# Nanobody designs against a Bacillales minor capsid protein

Target, the minor capsid protein from Bacillales: MVRPIPKQLLIHSVQYREYEQNERWGERWLDIVPVINVLVKPSTSLTVTATGEQVNSQSILFLDAKYSKPFVEMKEKSEVIFNGRTMKVNKVSPFYTFDGDLPHHYEVELI

Starting nanobody (the binder), numbered sequentially along the chain: QVQLQESGGGLVQPGGSLRLSCAASGTTDKLDYMGWYRQAPGKERELVASIADDGNTLYAESVEGRFTISRDNVKNTLYLQMNSLKPEDTAMYYCRDFLRNSWGQGTQVTVSS

Modelled complex:
């Protein structure tokens, strides 16, 4: 019943490199995946990183389950590249509908 | 699981052209969001171009204006037309299905005089 984010608002594309950590080889960022039909909104708010450092968020990235491709659950510490700027995924907030197990959309805090 | 098979690579002189194909099999579902990557020896694999099911395309800056990604929904085949080839385009080229996270085996493109 809840409608998707209107497609006319989802005007951006980003490049996404997923963070992986493995005890054997440490940290790496995977191949770039283009993620289309998203919205990157500028934002300035205080937030806390995974290590407890207080920083300002730079943007909130919106992904919609119907329109965004791929509809990826982004991981903390991953890289999002938009207009030549590289930002880090700090927090991923899934939003569900009443009648579904799958997220309706994500809001992704970028720092 | 979809299987992807690239073809059309080869040796070509600078300024030449090649057309790569990526045929999908092992599924009856149509292709959705697809792309081409390339990897030169000793370098990271890089995204070259992508195309969504509605025809929307993205290109790496280094190939824009020279390469064209396209698709044939009837044949479930992805194409990369490569024009004005340069030695720096020499690489193994891979197709990828972004939704299924599937890769082809690669086809070699060598641009040499």
């Amino acid at each position: 019943m809840v409608r998707p984010i209107p497609k006319q608002l989802l005007i951006h594309s980003v490049q996404y490199r997923e963070y992986e950590q493995n005890e054997r080889w440490g940290e790496r960022w995977l191949d770039i995946v283009p993620v289309i039909n998203v919205l990157v909104k500028p934002s300035t708010s205080l937030t806390v990183t995974a290590t407890g450092e207080q920083v300002n968020s730079q943007s909130i990235l919106f992904l919609d389950a119907k329109y965004s491709k791929p509809f990826v659950e982004m991981k903390e510490k991953s890289e999002v590249i938009f207009n030549g700027r590289t930002m880090k995924v700090n927090k991923v907030s899934p939003f569900y509908t009443f009648d579904g197990d799958l997220p309706h959309h994500y809001e992704v805090e970028l720092i | 699981q979809v299987q992807l098979q690239e073809s059309g690579g080869g040796l070509v002189q600078p300024g030449g052209s090649l057309r790569l194909s990526c045929a999908a099999s092992g599924t009856t579902d149509k292709l959705d969001y697809m792309g081409w990557y390339r990897q030169a020896p000793g370098k990271e694999r890089e995204l070259v171009a992508s195309i969504a099911d509605d025809g929307n395309t993205l290109y790496a800056e280094s190939v824009e204006g020279r390469f064209t990604i396209s698709r044939d929904n009837v044949k479930n085949t992805l194409y990369l037309q490569m024009n004005s080839l340069k030695p720096e385009d020499t690489a193994m080229y891979y197709c990828r299905d972004f939704l299924r996270n599937s890769w082809g085996q690669g086809t070699q493109v060598t641009v040499s005089s």

No binding measurements enter this account; every structure and outcome is a computed prediction.

Step 1. The swap was Y33→N, in the binder's CDR1, where the tyrosine lay against target P34, I36, K69 and P70. The variant was predicted to engage the target far less strongly than the starting design, which remained the current lead. It had no reliable placement on the target, probably because a small polar amide could not cover this largely nonpolar patch.

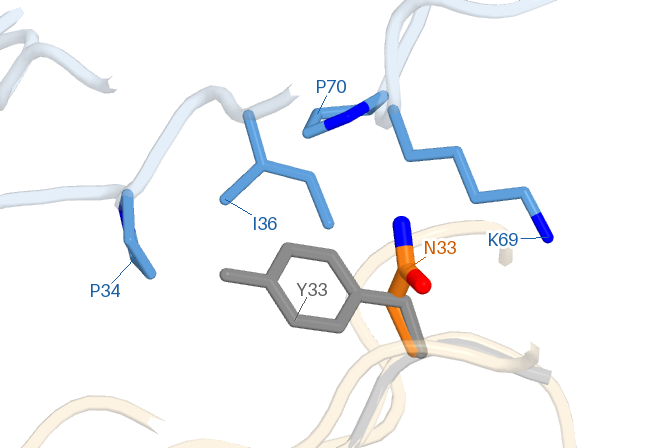
Y33→N laid onto the earlier pose, with the old side chain gray, the new one orange, and target P34, I36, K69 and P70 blue. These views use one predicted model apiece and draw its polar contacts as dashes; the description keeps to bonds found in a majority of the models.

Step 2. Y33→V replaced the same tyrosine with a small branched hydrocarbon. Compared with the current lead, it was predicted to reduce affinity sharply, and it was dropped. The binding geometry was uncertain, suggesting that nonpolar character was not enough without the ring's reach.

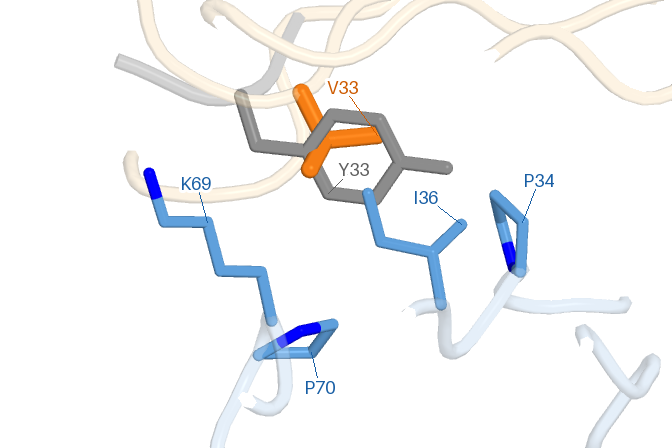
Y33→V beside target P34, I36, K69 and P70.

Step 3. S50→W enlarged a CDR2 serine that only grazed target P34. With this swap, modelled binding got much worse, and the current lead stayed. No dependable complex emerged; the indole may have been too bulky for the space.

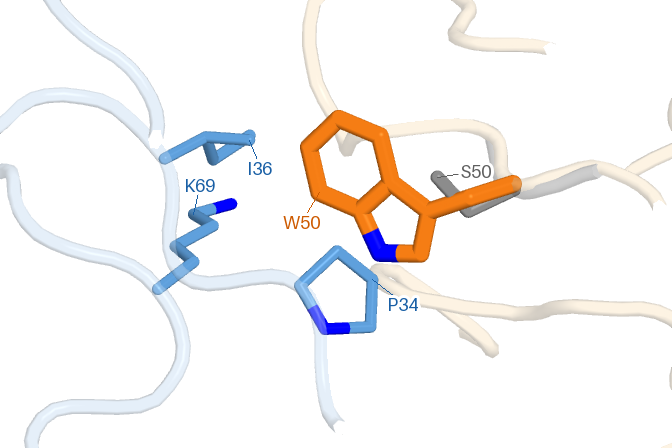
S50→W laid onto the earlier pose, near target P34, I36 and K69.

Step 4. D53→W replaced a CDR2 aspartate that formed a salt bridge with target K69. The predicted verdict was strongly unfavorable, and the swap was discarded. The variant could not be placed with confidence. Tryptophan both removed the charge and added bulk, and either could have been responsible.

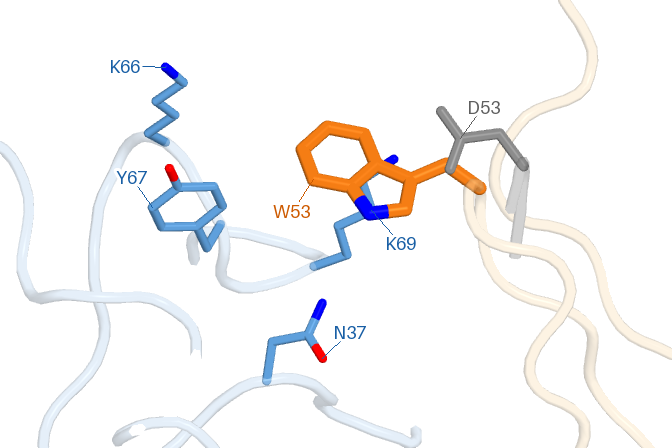
D53→W laid onto the earlier pose, near target N37, K66, Y67 and K69.

Step 5. L58→T changed a CDR2 leucine in light contact with target S13, P34 and I36. Computed affinity fell far below that of the current lead, which was retained. The fit to the target was left unresolved. Those light contacts hardly explained so large a loss, though leucine may have sheltered the edge of the nonpolar patch.

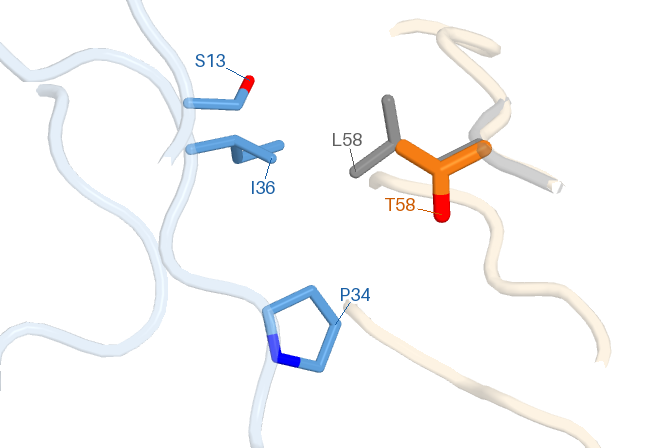
L58→T laid onto the earlier pose, near target S13, P34 and I36.

Step 6. D32→S replaced the CDR1 aspartate that was salt-bridged to target K69. Against the current lead, the variant lost heavily on predicted affinity and was set aside. No trustworthy arrangement was found. A negative charge near this lysine-bearing target loop may have been useful, and serine carries none.

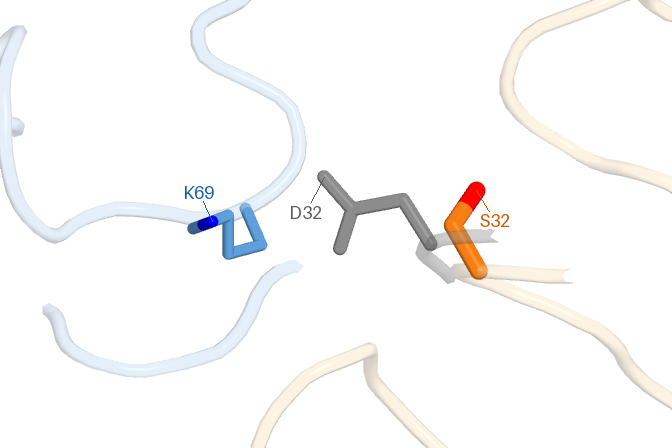
D32→S beside target K69.

Step 7. K30→P replaced a CDR1 lysine that had no lasting contact with the target. The variant was predicted to engage the target more strongly than the current lead, and it took over that role. Proline made no lasting contact either, but the binder's D32 now rested against target K69 as well as pairing with its charge. The effect was presumably indirect: proline restricts the backbone and may have steadied the loop, and the swap also removed a positive charge.

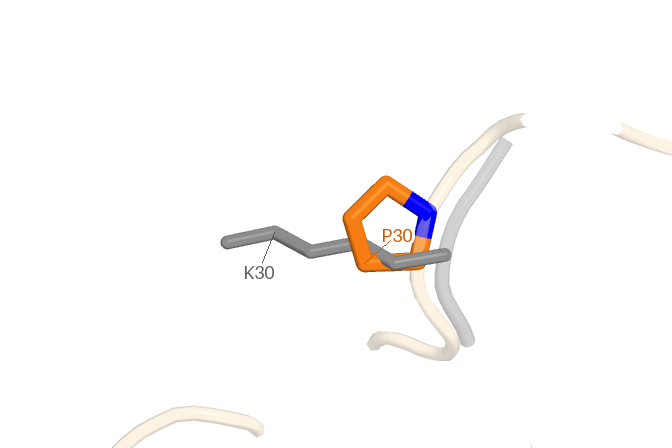
K30→P, with no target residue close enough to be drawn.

Step 8. F98→A trimmed a CDR3 phenylalanine that sat against target P34. It was predicted to reduce affinity greatly, so the K30→P design remained the current lead. The variant had no well-defined binding mode. Aromatic rings pack well against proline, and a methyl group probably left that surface uncovered.

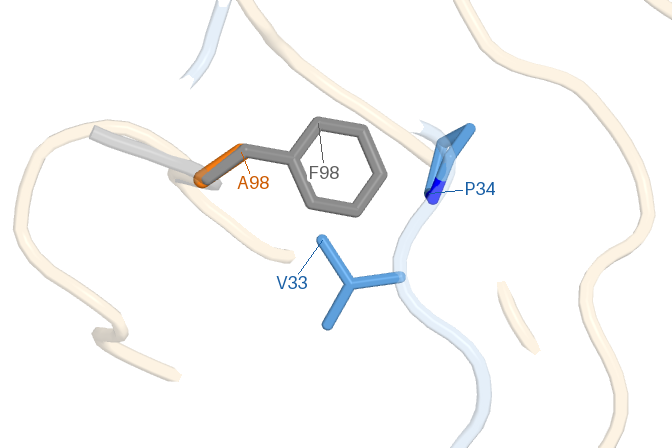
F98→A laid onto the earlier pose, near target V33 and P34.

Step 9. R96→F changed a CDR3 arginine that brushed target D31, I32 and V33. Here modelled binding got much worse, and the swap was not kept. The phenylalanine found no steady partner. Binder F98 gained contact with target V33, but packing was lost between binder D32 and target K69, binder L99 and target P70, and binder W103 and target D31. The arginine may have helped align the interface through its length or its charge near target D31.

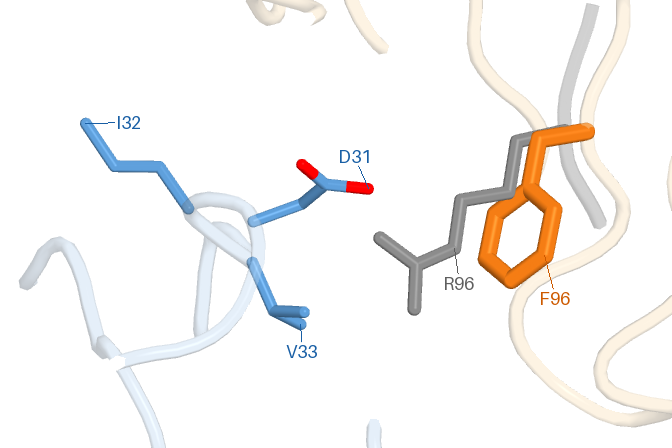
R96→F beside target D31, I32 and V33.

Step 10. S50→M put a flexible nonpolar chain in place of the binder serine at the edge of target P34. The computed verdict was strongly unfavorable, leaving the current lead unchanged. The complex could not be modelled reliably. As with tryptophan, the position seemed to lack room for a larger residue.

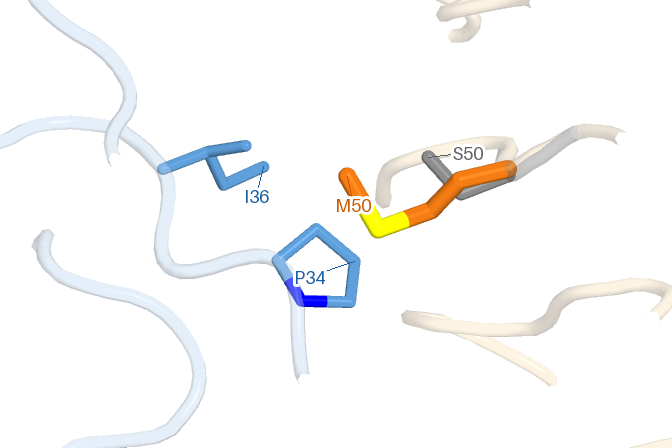
S50→M laid onto the earlier pose, near target P34 and I36.

Step 11. L58→G removed the binder side chain that lightly touched target S13, P34 and I36. Predicted affinity decreased greatly relative to the current lead, and the variant was dropped. Its position on the target was uncertain. Like threonine, glycine gave up nonpolar bulk that may have supported the binding face.

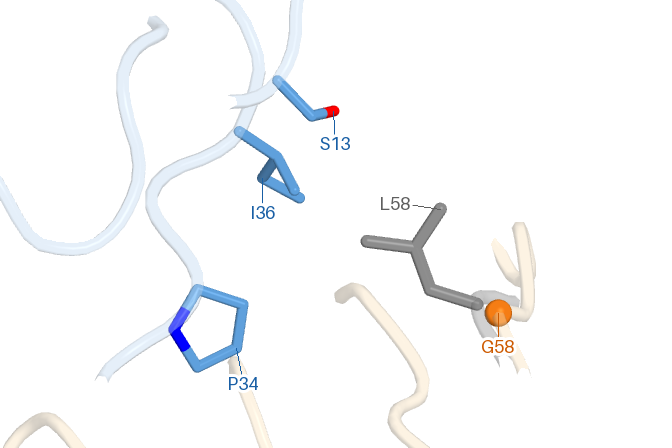
L58→G laid onto the earlier pose, near target S13, P34 and I36.

Step 12. Y33→K placed a lysine where the binder's tyrosine met target P34, I36, K69 and P70. The variant lost to the current lead by a wide margin on predicted affinity and was not carried forward. No credible docking resulted. Lysine lacked the flat ring, and its charge may also have been repelled by target K69.

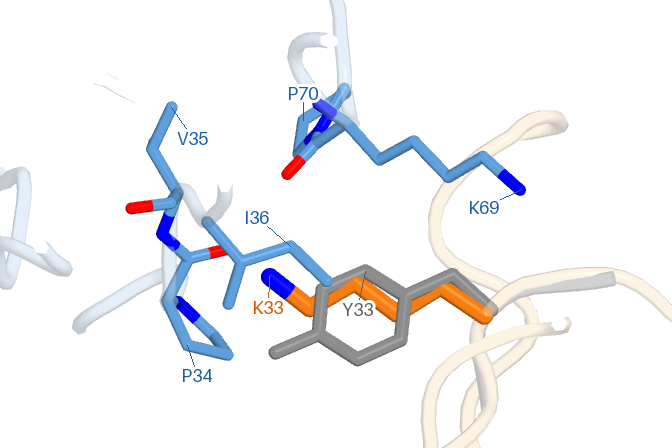
Y33→K laid onto the earlier pose, near target P34, V35, I36, K69 and P70.

Step 13. R96→V shortened the binder arginine that skimmed target D31, I32 and V33. The variant was expected to engage the target far less strongly than the current lead, which stood. Its orientation remained in doubt. With both a small and a large nonpolar replacement faring badly, arginine's charge or long polar reach seemed to matter.

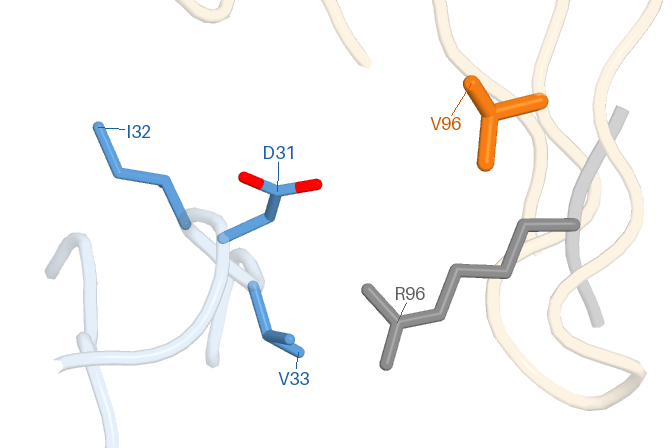
R96→V beside target D31, I32 and V33.

Step 14. S50→D added a negative charge at the binder serine bordering target P34. Compared with the current lead, it was predicted to cut affinity steeply, and it was discarded. Again no secure placement appeared. All three replacements were larger than serine, consistent with a tight space, and burying a carboxylate may have added to the cost.

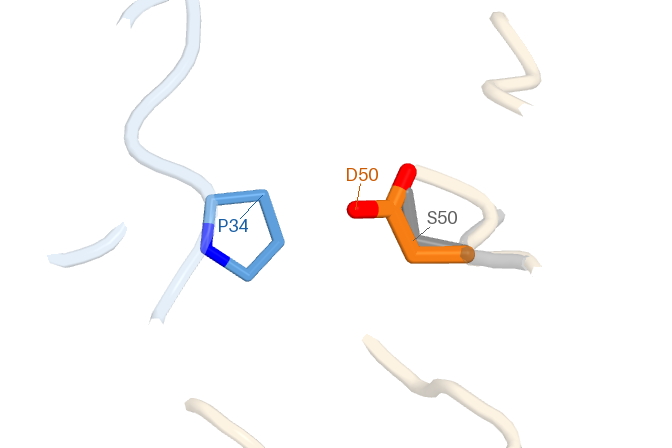
S50→D laid onto the earlier pose, near target P34.

Step 15. Y33→W offered a larger aromatic ring in place of the binder tyrosine covering target P34, I36, K69 and P70. Modelled binding got far worse, and the current lead was kept. The variant had no convincing fit. Aromatic character alone was apparently insufficient, and the site may have needed tyrosine's particular shape or hydroxyl.

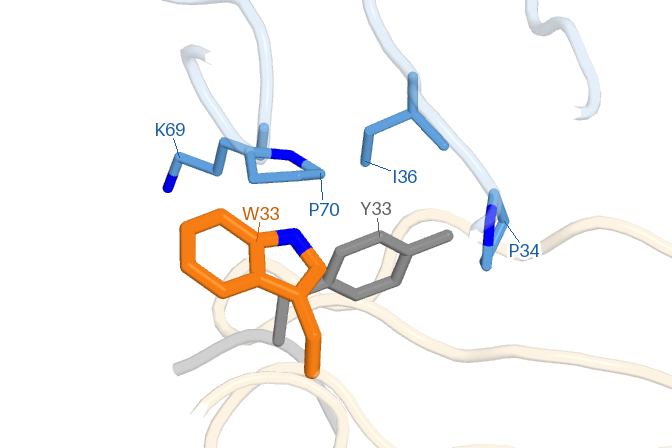
Y33→W beside target P34, I36, K69 and P70.

Step 16. D32→E lengthened the CDR1 aspartate that both lay against target K69 and formed a salt bridge with it. The predicted verdict was favorable, and the variant became the current lead. The glutamate only grazed K69, without the salt bridge, while binder N56 gained contact with target I36 and binder F98 with target V33 and P70. The longer chain may have let the binder settle closer to the nonpolar patch. Set beside the serine result, this suggested that an acidic residue helped here even without a direct salt bridge.

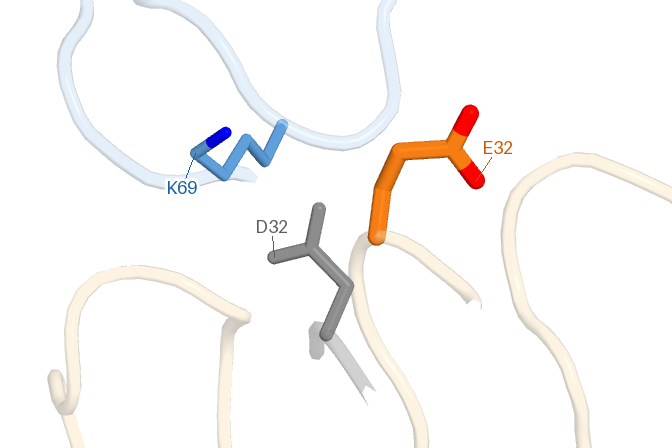
D32→E beside target K69.

The best design overall carried K30→P and D32→E. It was predicted to bind far better than the starting design, with a confidently modelled interface.

Final sequence: QVQLQESGGGLVQPGGSLRLSCAASGTTDPLEYMGWYRQAPGKERELVASIADDGNTLYAESVEGRFTISRDNVKNTLYLQMNSLKPEDTAMYYCRDFLRNSWGQGTQVTVSS

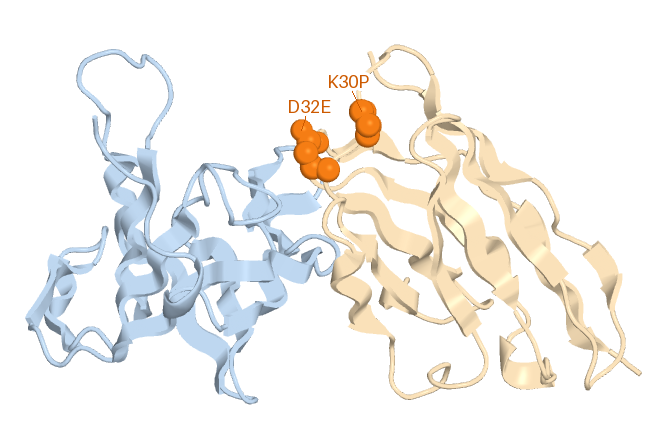
The final complex, with the target pale blue, the binder pale orange, and the side chains changed by K30→P and D32→E as orange spheres.

The predictions favored a binder that covered the target's nonpolar V33, P34, I36 and P70 with well-fitted side chains. Binder Y33 and F98 carried this core, supported by L47, N56 and L99. Tyrosine beat every alternative tried at 33, and position 98 appeared to need its ring.

Around that core, the final model paired binder D53 with target K69, binder D54 with target K7, and binder R45 with target D31. Binder W103 also rested on target D31, and binder Y37 hydrogen-bonded to the backbone of target I32. Of these binder residues, only D53 was varied.

In the binder's CDR1, the predictions favored proline at 30 and an acid at 32, with glutamate ahead of aspartate once the proline was present. They disfavored enlarging S50, shrinking L58, making R96 nonpolar, and replacing D53 with a bulky neutral ring. A light contact was no sign that a position was free to change.